Q: The target is a bacterial CYTH domain-containing protein, with this sequence: MSNIEYEAKIYDVIPADIVAKLARLGAKEIGSYNFRRYVFDTIPATPNRWVRLRSDGQHATLTVKEITAEAIDGTHEWEVEVSDLETTLEILAKIGIKPRGYQENKRQEYNLGGVQVVIDYWPKLKPYIEIEGNSAKEVINTAKLLGYAEDDLTTKNTTELYQDIGIDIEKMLELTFNSVVEDRMFT

The starting binder is a nanobody, numbered sequentially along its chain: DVQLVESGGGLVQPGGSLRLSCAASGFTFSSYYMGWFRQAPGKEREFIGSIHPKGFFIFYAVSEKGRFTISRDNSKNTLYLQMNSLRPEDTAVYYCAAAKIPSYYSVEYWGQGTLVTVSS

Computed backbone of the complex, before any changes:
């Protein structure tokens, strides 16, 4: 289902401080996840649009993400749950859609008054929080509750955060906590 | 009792070709990503590439520059590495590896290696 996401990030946080603030504000802890995913280009390959097949170990999802603007409301996502990650991977491969990379990240997820707040951990990046809400105002207000100013927010996606440190994740075969491997001939 | 046994190594002149094999036993071969690594004397182990359990796609390291081809035959429980246009810097011990995911730090089983020497 097509959906507009209102989201922004605050890079380089101290997770323990964020957890303590969320607790004082009455946030509900939703879970902690170790994600792994295959990433794919679309056919034809389109900048700012990609496919993700992701698992947290219990559930798997197939997602198309599309970035239409560098604003809080500039990200679109179409996502479904799939019953079997490996079979889905094989189906995609049989119709000519093969992964360009494999990635890991970790996430701690909270709900603060209907707003999603996550602490994300990615290889080679410092921890950051992501706030996702029903409006840009709601995202900004939540950041302020956590002690951040609107100017602390960035609409950069994770790819852009990697670019800031000189890593092009679209060229990585493997982006895991133990290694980063560049792709030469990806099929 | 898991075994990965590489073969096909040897001495070859620059510009030549070799085909390495890795015979696997003791596990469900078709459930594993299979990969090739190499280690030159005094160097760290280098990832070459890995292939999906059913052969649907292959990850290759950037250093390959298109000279190497990975394949598998699940009916024979065998992994292959075709190496063409060999250079002296390809001299190394070549290792077969098995992992349940395409992460080379999560390798579950290693072979003993086969020596490839590229020399005039």
């Amino acid at each position: 289902m097509s959906n507009i996401e209102y989201e922004a990030k605050i890079y380089d946080v101290i997770p323990a401080d964020i957890v303590a603030k969320l607790a004082r504000l009455g946030a509900k802890e939703i879970g902690s996840y170790n994600f792994r995913r295959y990433v794919f280009d679309t056919i034809p390959a389109t900048p700012n649009r990609w496919v993700r097949l992701r698992s947290d170990g219990q559930h798997a999802t197939l997602t198309v993400k599309e970035i239409t603007a560098e604003a809080i409301d500039g990200t679109h996502e179409w996502e479904v749950e799939v019953s079997d990650l490996e079979t889905t991977l094989e189906i995609l491969a049989k119709i000519g859609i093969k992964p360009r990379g494999y990635q890991e990240n970790k996430r701690q997820e909270y709900n603060l008054g209907g707003v999603q707040v996550v602490i994300d951990y990615w290889p080679k990046l410092k921890p950051y929080i992501e706030i996702e809400g029903n409006s840009a105002k709601e995202v900004i207000n939540t950041a302020k509750l956590l002690g951040y100013a609107e100017d602390d927010l960035t609409t950069k996606n994770t790819t852009e955060l990697y670019q800031d440190i000189g890593i092009d994740i679209e060229k990585m075969l493997e982006l895991t906590f133990n290694s980063v491997v560049e792709d030469r001939m990806f099929t | 009792d898991v075994q990965l046994v590489e073969s096909g190594g040897g001495l070859v002149q620059p510009g030549g070709s070799l085909r390495l094999s890795c015979a696997a036993s003791g596990f469900t071969f078709s459930s594993y990503y299979m990969g090739w690594f190499r280690q030159a004397p005094g160097k760290e182990r280098e990832f070459i590439g890995s292939i999906h359990p059913k052969g649907f796609f292959i990850f290759y390291a950037v250093s390959e520059k298109g000279r190497f081809t990975i394949s598998r035959d699940n009916s024979k429980n065998t992994l292959y590495l075709q190496m063409n246009s060999l250079r002296p810097e390809d001299t190394a011990v070549y290792y077969c590896a098995a992992a349940k995911i395409p992460s080379y730090y999560s390798v579950e089983y290693w072979g003993q290696g086969t020596l490839v020497t590229v020399s005039s």

A: All the structures and binding effects that follow come from computation rather than measurement.

Q: What does F56->L + Y104->V do to the starting binder?

A: It comes out ahead in the prediction and becomes the baseline, the design the next step builds on. In the binder's CDR2 loop, leucine 56 rests on the same helical target residues as the phenylalanine: E90, A93 and K94. In CDR3, tyrosine 104 lies against target E174 and V181, whereas valine makes a backbone hydrogen bond to E174. The pose shifts, and binder Y105 loses its packing against target N178. Either substitution, or both, could account for the gain.

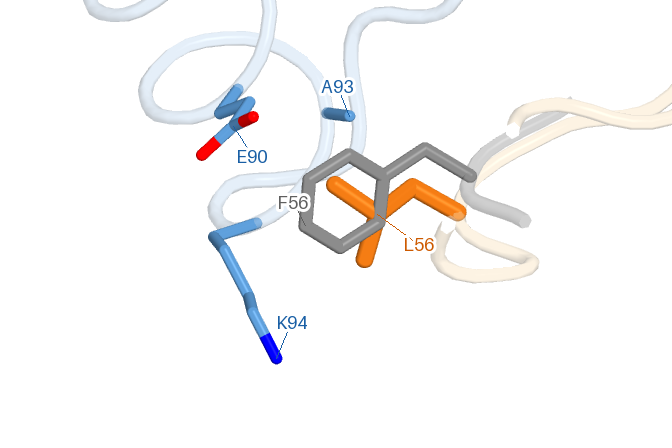
F56->L is shown beside target E90, A93 and K94, with the old side chain gray, the new one orange and target residues blue. Each close-up shows one of several predicted models, with close polar atoms joined by dashes; only those that persist from model to model count as bonds in the text.

Q: From there, what about L56->D + F57->M?

A: The pair is predicted to destabilize the complex severely, so the baseline stays. Binder L56 normally sits against the target helix and F57 against target L89, K98 and P99, but the variant cannot be placed reliably. A negative aspartate near target E90 is a plausible problem, as is the loss of the flat ring at 57.

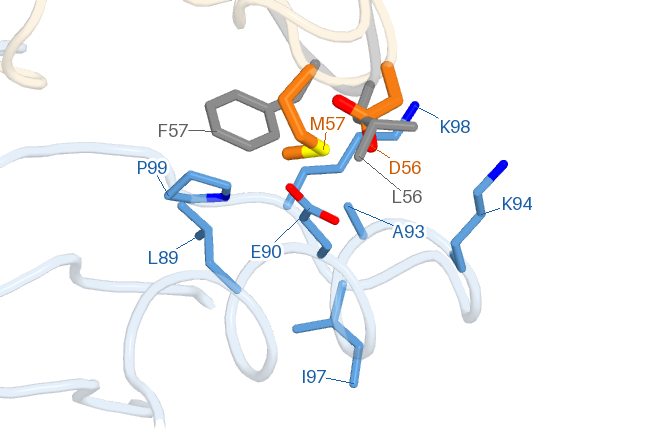
L56->D + F57->M is overlaid on the earlier pose, near target L89, E90, A93, K94, K98 and P99.

Q: How does K54->G fare by itself?

A: The modelled interaction is essentially unchanged, and the baseline keeps K54. That lysine leans on target E90 and forms a salt bridge with it, while glycine has no lasting contact. Elsewhere, binder Y105 regains its packing against target N178. The salt bridge may add little overall, or the regained contact may offset its loss.

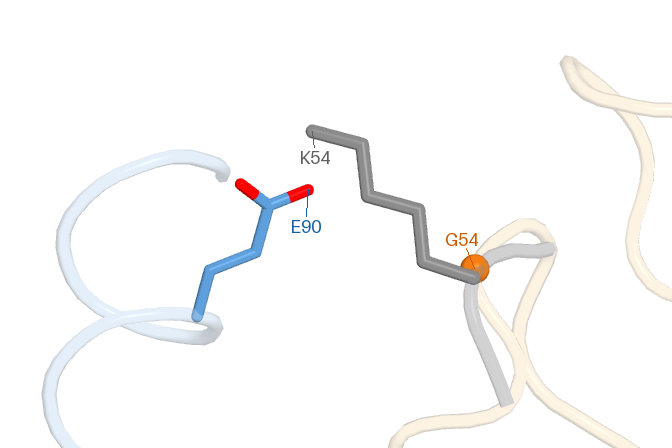
K54->G is shown next to target E90.

Q: What happens with F57->L + P102->E?

A: This falls far behind in the prediction and is dropped. In the baseline, binder F57 meets target L89, K98 and P99, and binder P102 nestles against the target's Y38 and Y102. The variant has no dependable pose. Leucine may fill the ring's space poorly, and glutamate brings charge and flexibility to a place where a rigid proline meets aromatic rings.

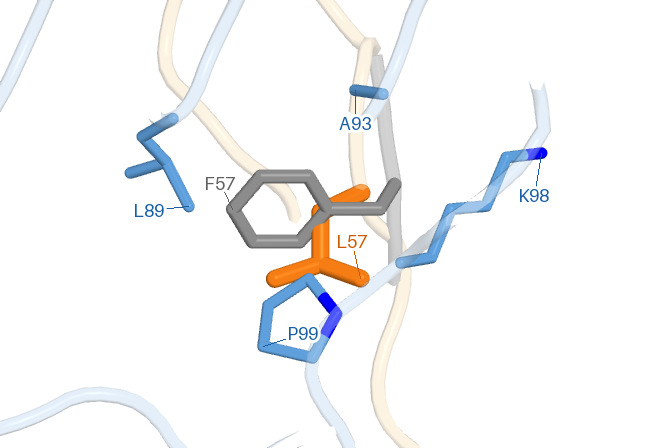
F57->L is superimposed on the earlier pose, with target L89, A93, K98 and P99.

Q: And V104->S?

A: The modelled interaction gets stronger, and S104 joins L56 in the baseline. Serine keeps valine's backbone hydrogen bond to target E174 and adds a side-chain hydrogen bond to the same residue. A small hydroxyl is a natural partner for glutamate, and since this substitution stands alone, that bond is the likely reason.

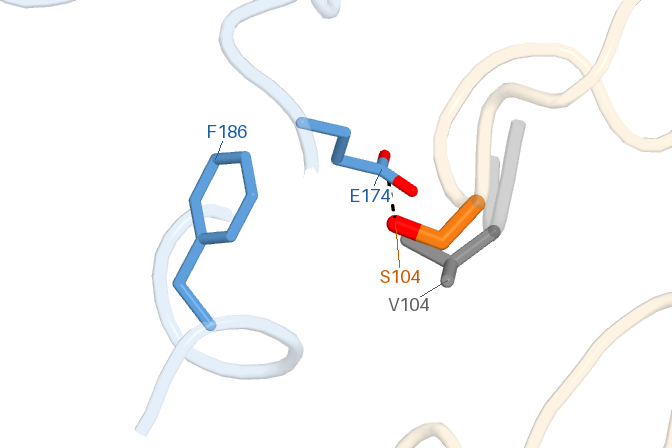
V104->S is shown with target E174 and F186.

Q: What is the effect of L56->I + F57->Y?

A: The modelled interaction gets much weaker, and neither is kept. Binder L56 and F57 together cover the target surface running from L89 to P99, and their replacements yield no trustworthy arrangement. Isoleucine branches closer to the backbone than leucine, and tyrosine adds a hydroxyl. So large a loss from such modest changes suggests a close fit at one or both positions.

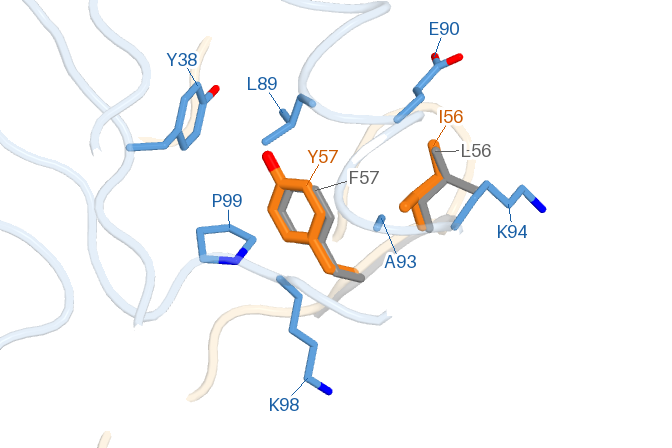
L56->I + F57->Y appears among target Y38, L89, E90, A93, K94, K98 and P99.

Q: What does H52->Y give?

A: On its own it is predicted to destabilize the complex greatly, so H52 stays. This CDR2 histidine sits against target E90. With tyrosine, the binder's placement is uncertain, perhaps because the longer side chain cannot fit beside the helix.

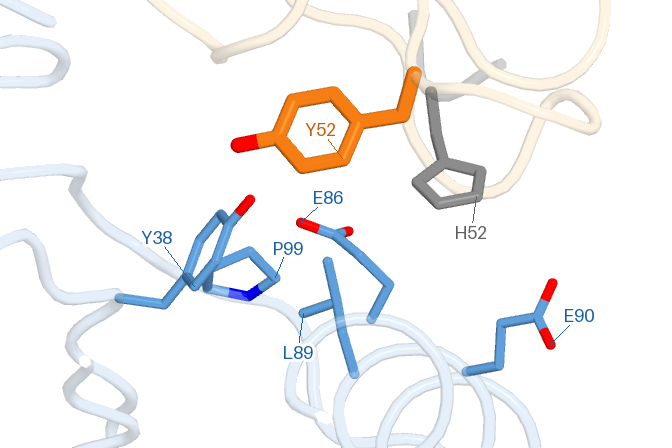
H52->Y is shown near target Y38, E86, L89, E90 and P99.

Q: How about Y33->V + S104->K?

A: That variant ends up far behind in the prediction and is set aside. Binder Y33, in CDR1, hydrogen-bonds to target Y38, and binder S104 to target E174. No reliable pose shows what replaces these contacts. Valine cannot reproduce the tyrosine's side-chain bond, and any attraction between lysine and E174 evidently fails to rescue the pair.

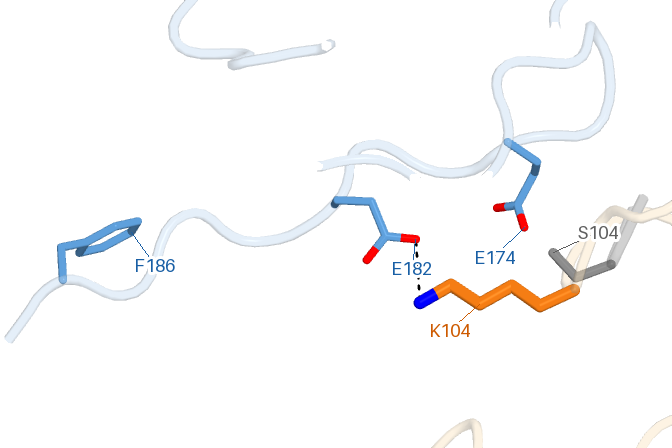
S104->K is shown with target E174, E182 and F186.

Q: Where does H52->Q + F59->V land?

A: It comes out behind in the prediction, leaving the baseline as it is. Glutamine 52 hydrogen-bonds to target E90, where histidine makes a packing contact. At CDR2 position 59, valine keeps phenylalanine's contact with target L173 but trades P99 for F186. Binder F57 also reaches target F186, and binder I58 forms a backbone-to-backbone hydrogen bond with target T187. These new contacts apparently do not repay the loss of the original ring packing.

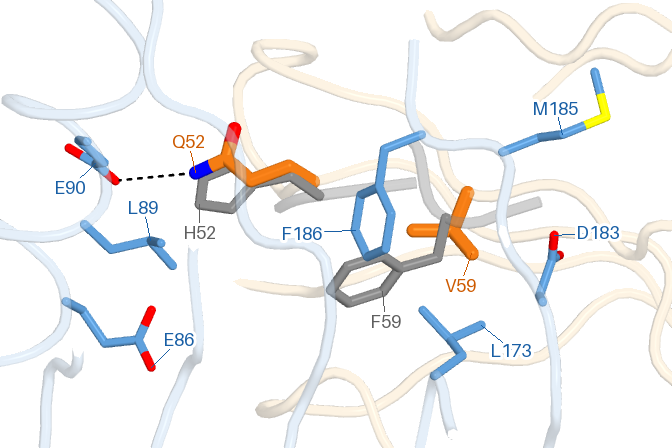
H52->Q + F59->V is drawn with target residues including L89, E90, L173 and F186.

Q: What follows from L56->K + F57->V?

A: The modelled interaction weakens sharply, and the pair is not retained. The baseline's packing on target L89, E90, A93, K94, K98 and P99 gives way to an unresolved pose. Lysine might pair with target E90, but it would also lie near the positive K94, and valine is probably too short to stand in for phenylalanine.

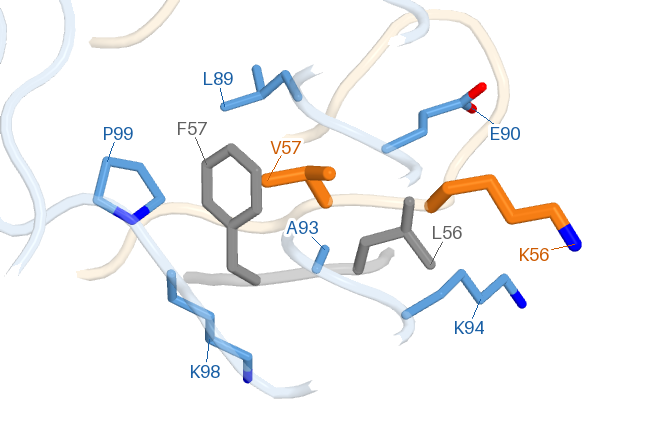
L56->K + F57->V is shown against target L89, E90, A93, K94, K98 and P99.

Q: And P102->R alone?

A: It is predicted to destabilize the complex heavily, so the proline remains. Binder P102 fits against target Y38 and Y102, while the arginine variant has no well-defined placement. This step isolates the position and suggests that proline's compact shape, its restraint on the CDR3 backbone, or both are important.

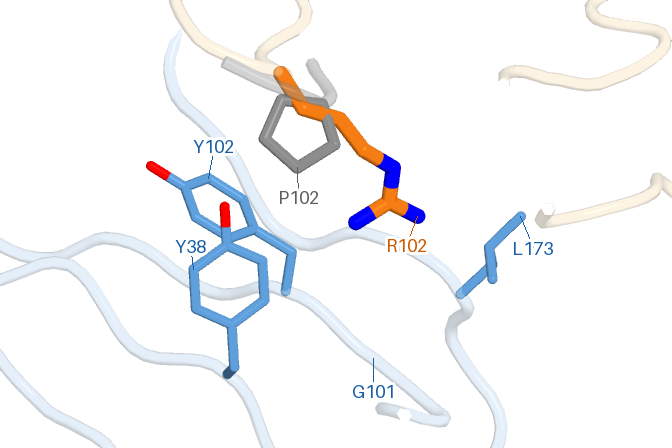
P102->R is laid over the earlier pose, beside target Y38, G101, Y102 and L173.

Q: What does K54->F + P102->V + S104->A do?

A: It trails far behind in the prediction and is discarded. The substitutions remove the charge that pairs with target E90, the proline that meets target Y38 and Y102, and the hydroxyl that bonds to target E174. The new pose is too uncertain to interpret. Earlier steps point more toward binder positions 102 and 104, though a bulky ring at 54 could carry its own cost.

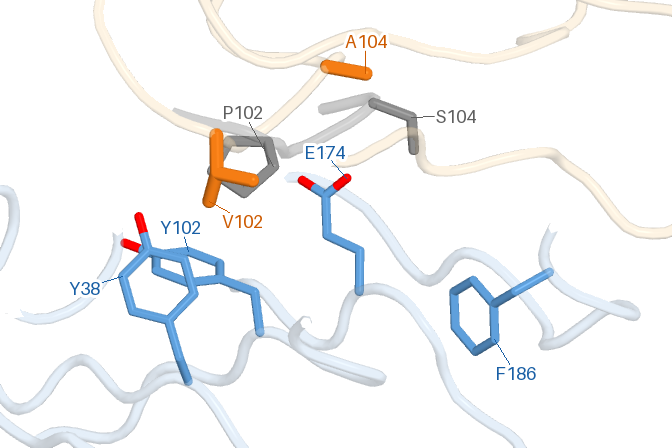
P102->V + S104->A is shown with target Y38, Y102, E174 and F186.

Q: How does F57->I + S103->F compare?

A: The modelled interaction becomes far weaker, and the baseline holds. The binder adopts a different pose, in which residue 57 leaves target L89, K98 and P99 and only grazes Y38 and Y102. In CDR3, serine 103 lightly touches target E174 and T176, and phenylalanine merely brushes N178. Neither new hydrophobic side chain finds much to bury itself against, which may explain the loss.

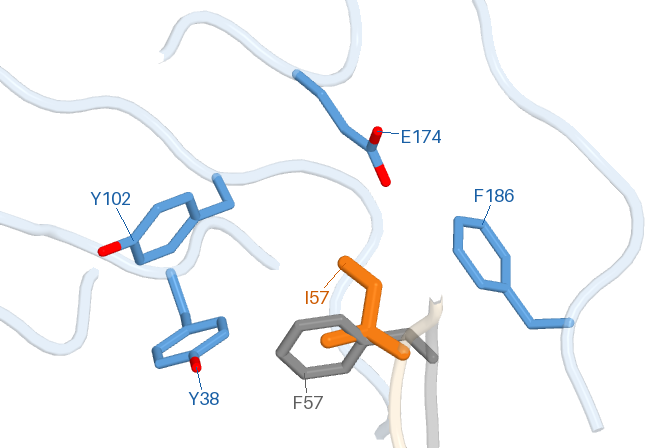
F57->I is shown with the old binder laid onto the new pose, near target Y38, Y102, E174 and F186.

Q: What about I101->T + S104->T + Y105->S, all in CDR3?

A: This is predicted to stabilize the complex greatly, and all three enter the baseline. Threonine 104 keeps serine's backbone and side-chain hydrogen bonds to target E174 and also bonds to target S179. The other positions lose packing. Binder I101 rests on target Y102, whereas T101 just skims R36 and Y102. Binder Y105 lies on target T176 and N178, whereas S105 has only glancing contact with these and with E174 and S179. The added hydrogen bond is an appealing explanation, and smaller neighbors may help the loop settle, but no single substitution can be credited.

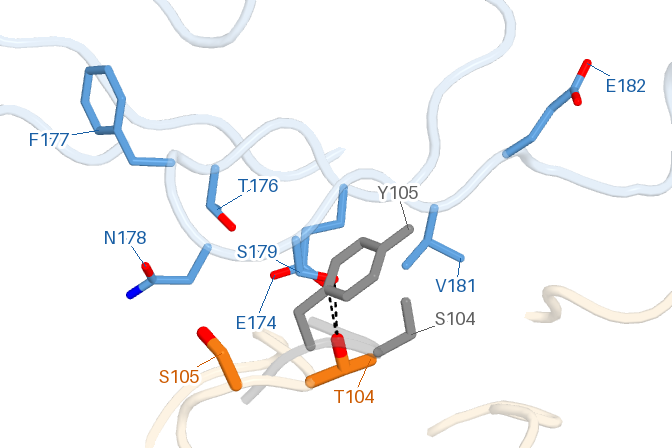
S104->T + Y105->S is drawn with target residues including E174, T176, N178 and S179.

Q: On that baseline, what does K54->G + T104->R do?

A: The modelled interaction gets weaker, so K54 and T104 stay. Glycine gives up the packing and salt bridge with target E90. Arginine keeps the backbone bond to target E174 and a bond to S179, and lies against V181, but it lacks the side-chain bond to E174. Binder T101 also gains packing on target Y102. Since K54->G makes little difference on an earlier baseline, losing the hydroxyl at 104 is the likelier cause.

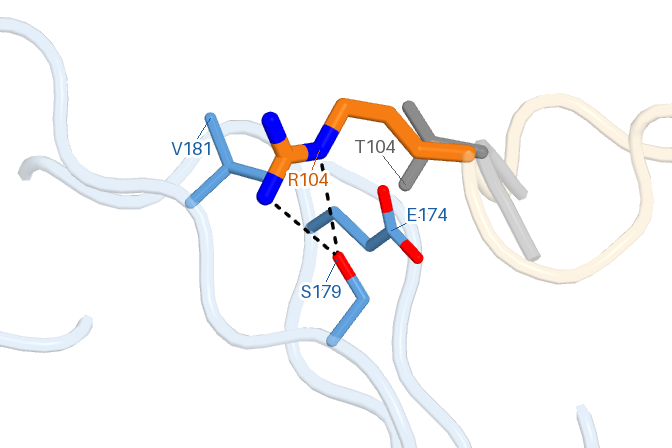
T104->R is shown beside target E174, S179 and V181.

Q: What comes of Y33->F + F57->Y + S105->A?

A: It comes out far behind in the prediction and is not carried forward. Without its hydroxyl, binder residue 33 loses the hydrogen bond to target Y38 and scarcely reaches it. Tyrosine 57 now bonds to and presses against Y38, keeping target L89 and P99 but losing K98. Binder A105, F47 and Y60 gain packing on target N178, V181 and M185, respectively. However, binder H52 loses its packing on target E90, and binder L56 on target K94. The looser hold on the helix and the lost bond from Y33 may outweigh those additions.

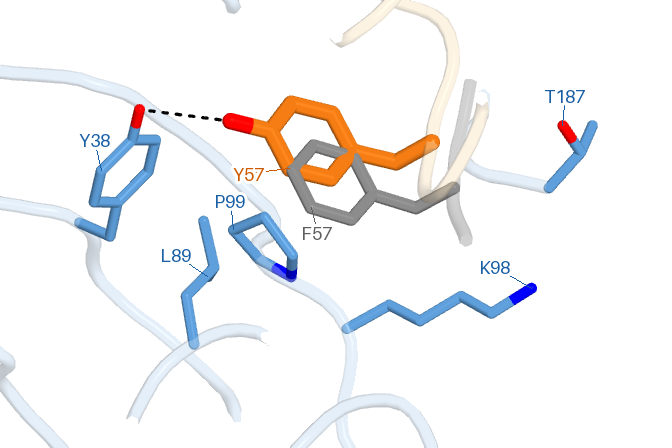
F57->Y is shown among target Y38, L89, K98, P99 and T187.

Q: And K54->R + T101->I + S105->R?

A: The combination is predicted to destabilize the complex strongly, and the baseline is unchanged. Arginine 54 preserves the salt bridge to target E90, though without lysine's packing. Isoleucine 101 and arginine 105 turn faint contacts into packing on target Y102 and N178, respectively. These contacts do not explain so large a drop.

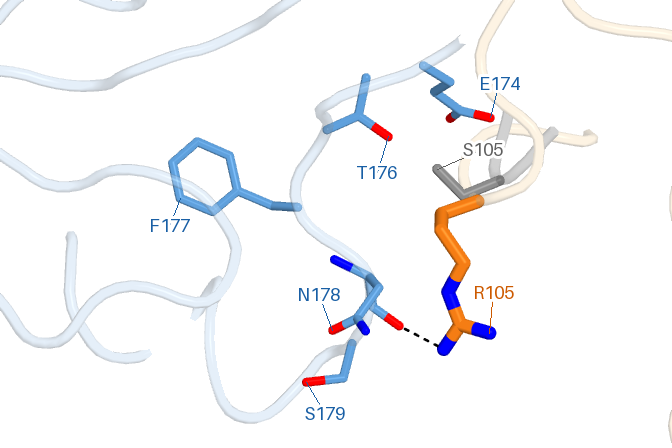
S105->R is shown with target E174, T176, F177, N178 and S179.

Q: Which design ranks best overall?

A: The one carrying F56->L + I101->T + Y104->T + Y105->S relative to the start. It comes out far ahead of the starting binder in the prediction, and its interface is modelled with confidence.

Its sequence is: DVQLVESGGGLVQPGGSLRLSCAASGFTFSSYYMGWFRQAPGKEREFIGSIHPKGLFIFYAVSEKGRFTISRDNSKNTLYLQMNSLRPEDTAVYYCAAAKTPSTSSVEYWGQGTLVTVSS

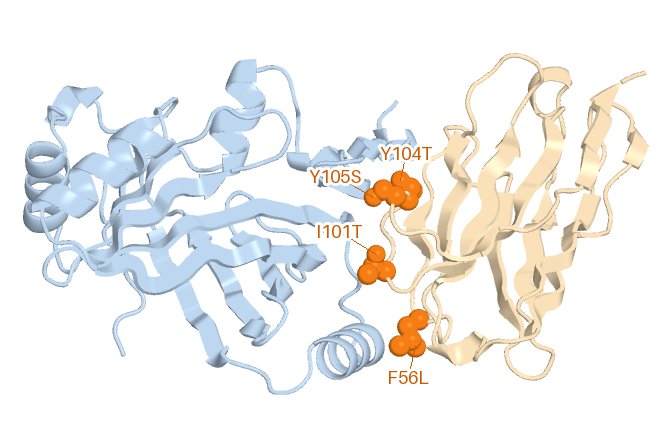
The whole final complex is shown with the target pale blue, the binder pale orange and the side chains that differ from the start as orange spheres.

Q: What does this target want from a binder?

A: The predictions favor a closely fitted CDR2: H52 against target E90, leucine at 56 on target E90, A93 and K94, phenylalanine at 57 on target L89, K98 and P99, and phenylalanine at 59 on target P99, R100, G101 and L173. In CDR1, they favor a tyrosine at 33 that hydrogen-bonds to target Y38.

In CDR3, they favor proline at 102 against target Y38 and Y102, followed by small hydroxyl-bearing residues, with S103 bonding to target E174 and T104 to both E174 and S179. Small polar residues at binder positions 101 and 105 belong to the best combination, although they touch the target only lightly. Binder framework residues E46 and S63 meet target R184, but no step tests them, and the salt bridge from binder K54 appears dispensable in the step that isolates it.

The clearest things to avoid in the binder are tyrosine at 52 and arginine at 102. Long, positive side chains at 104 and charged ones at 56 appear only in variants predicted to be weaker. Every variant that replaces F57 also falls far behind in the prediction, though always with other substitutions alongside.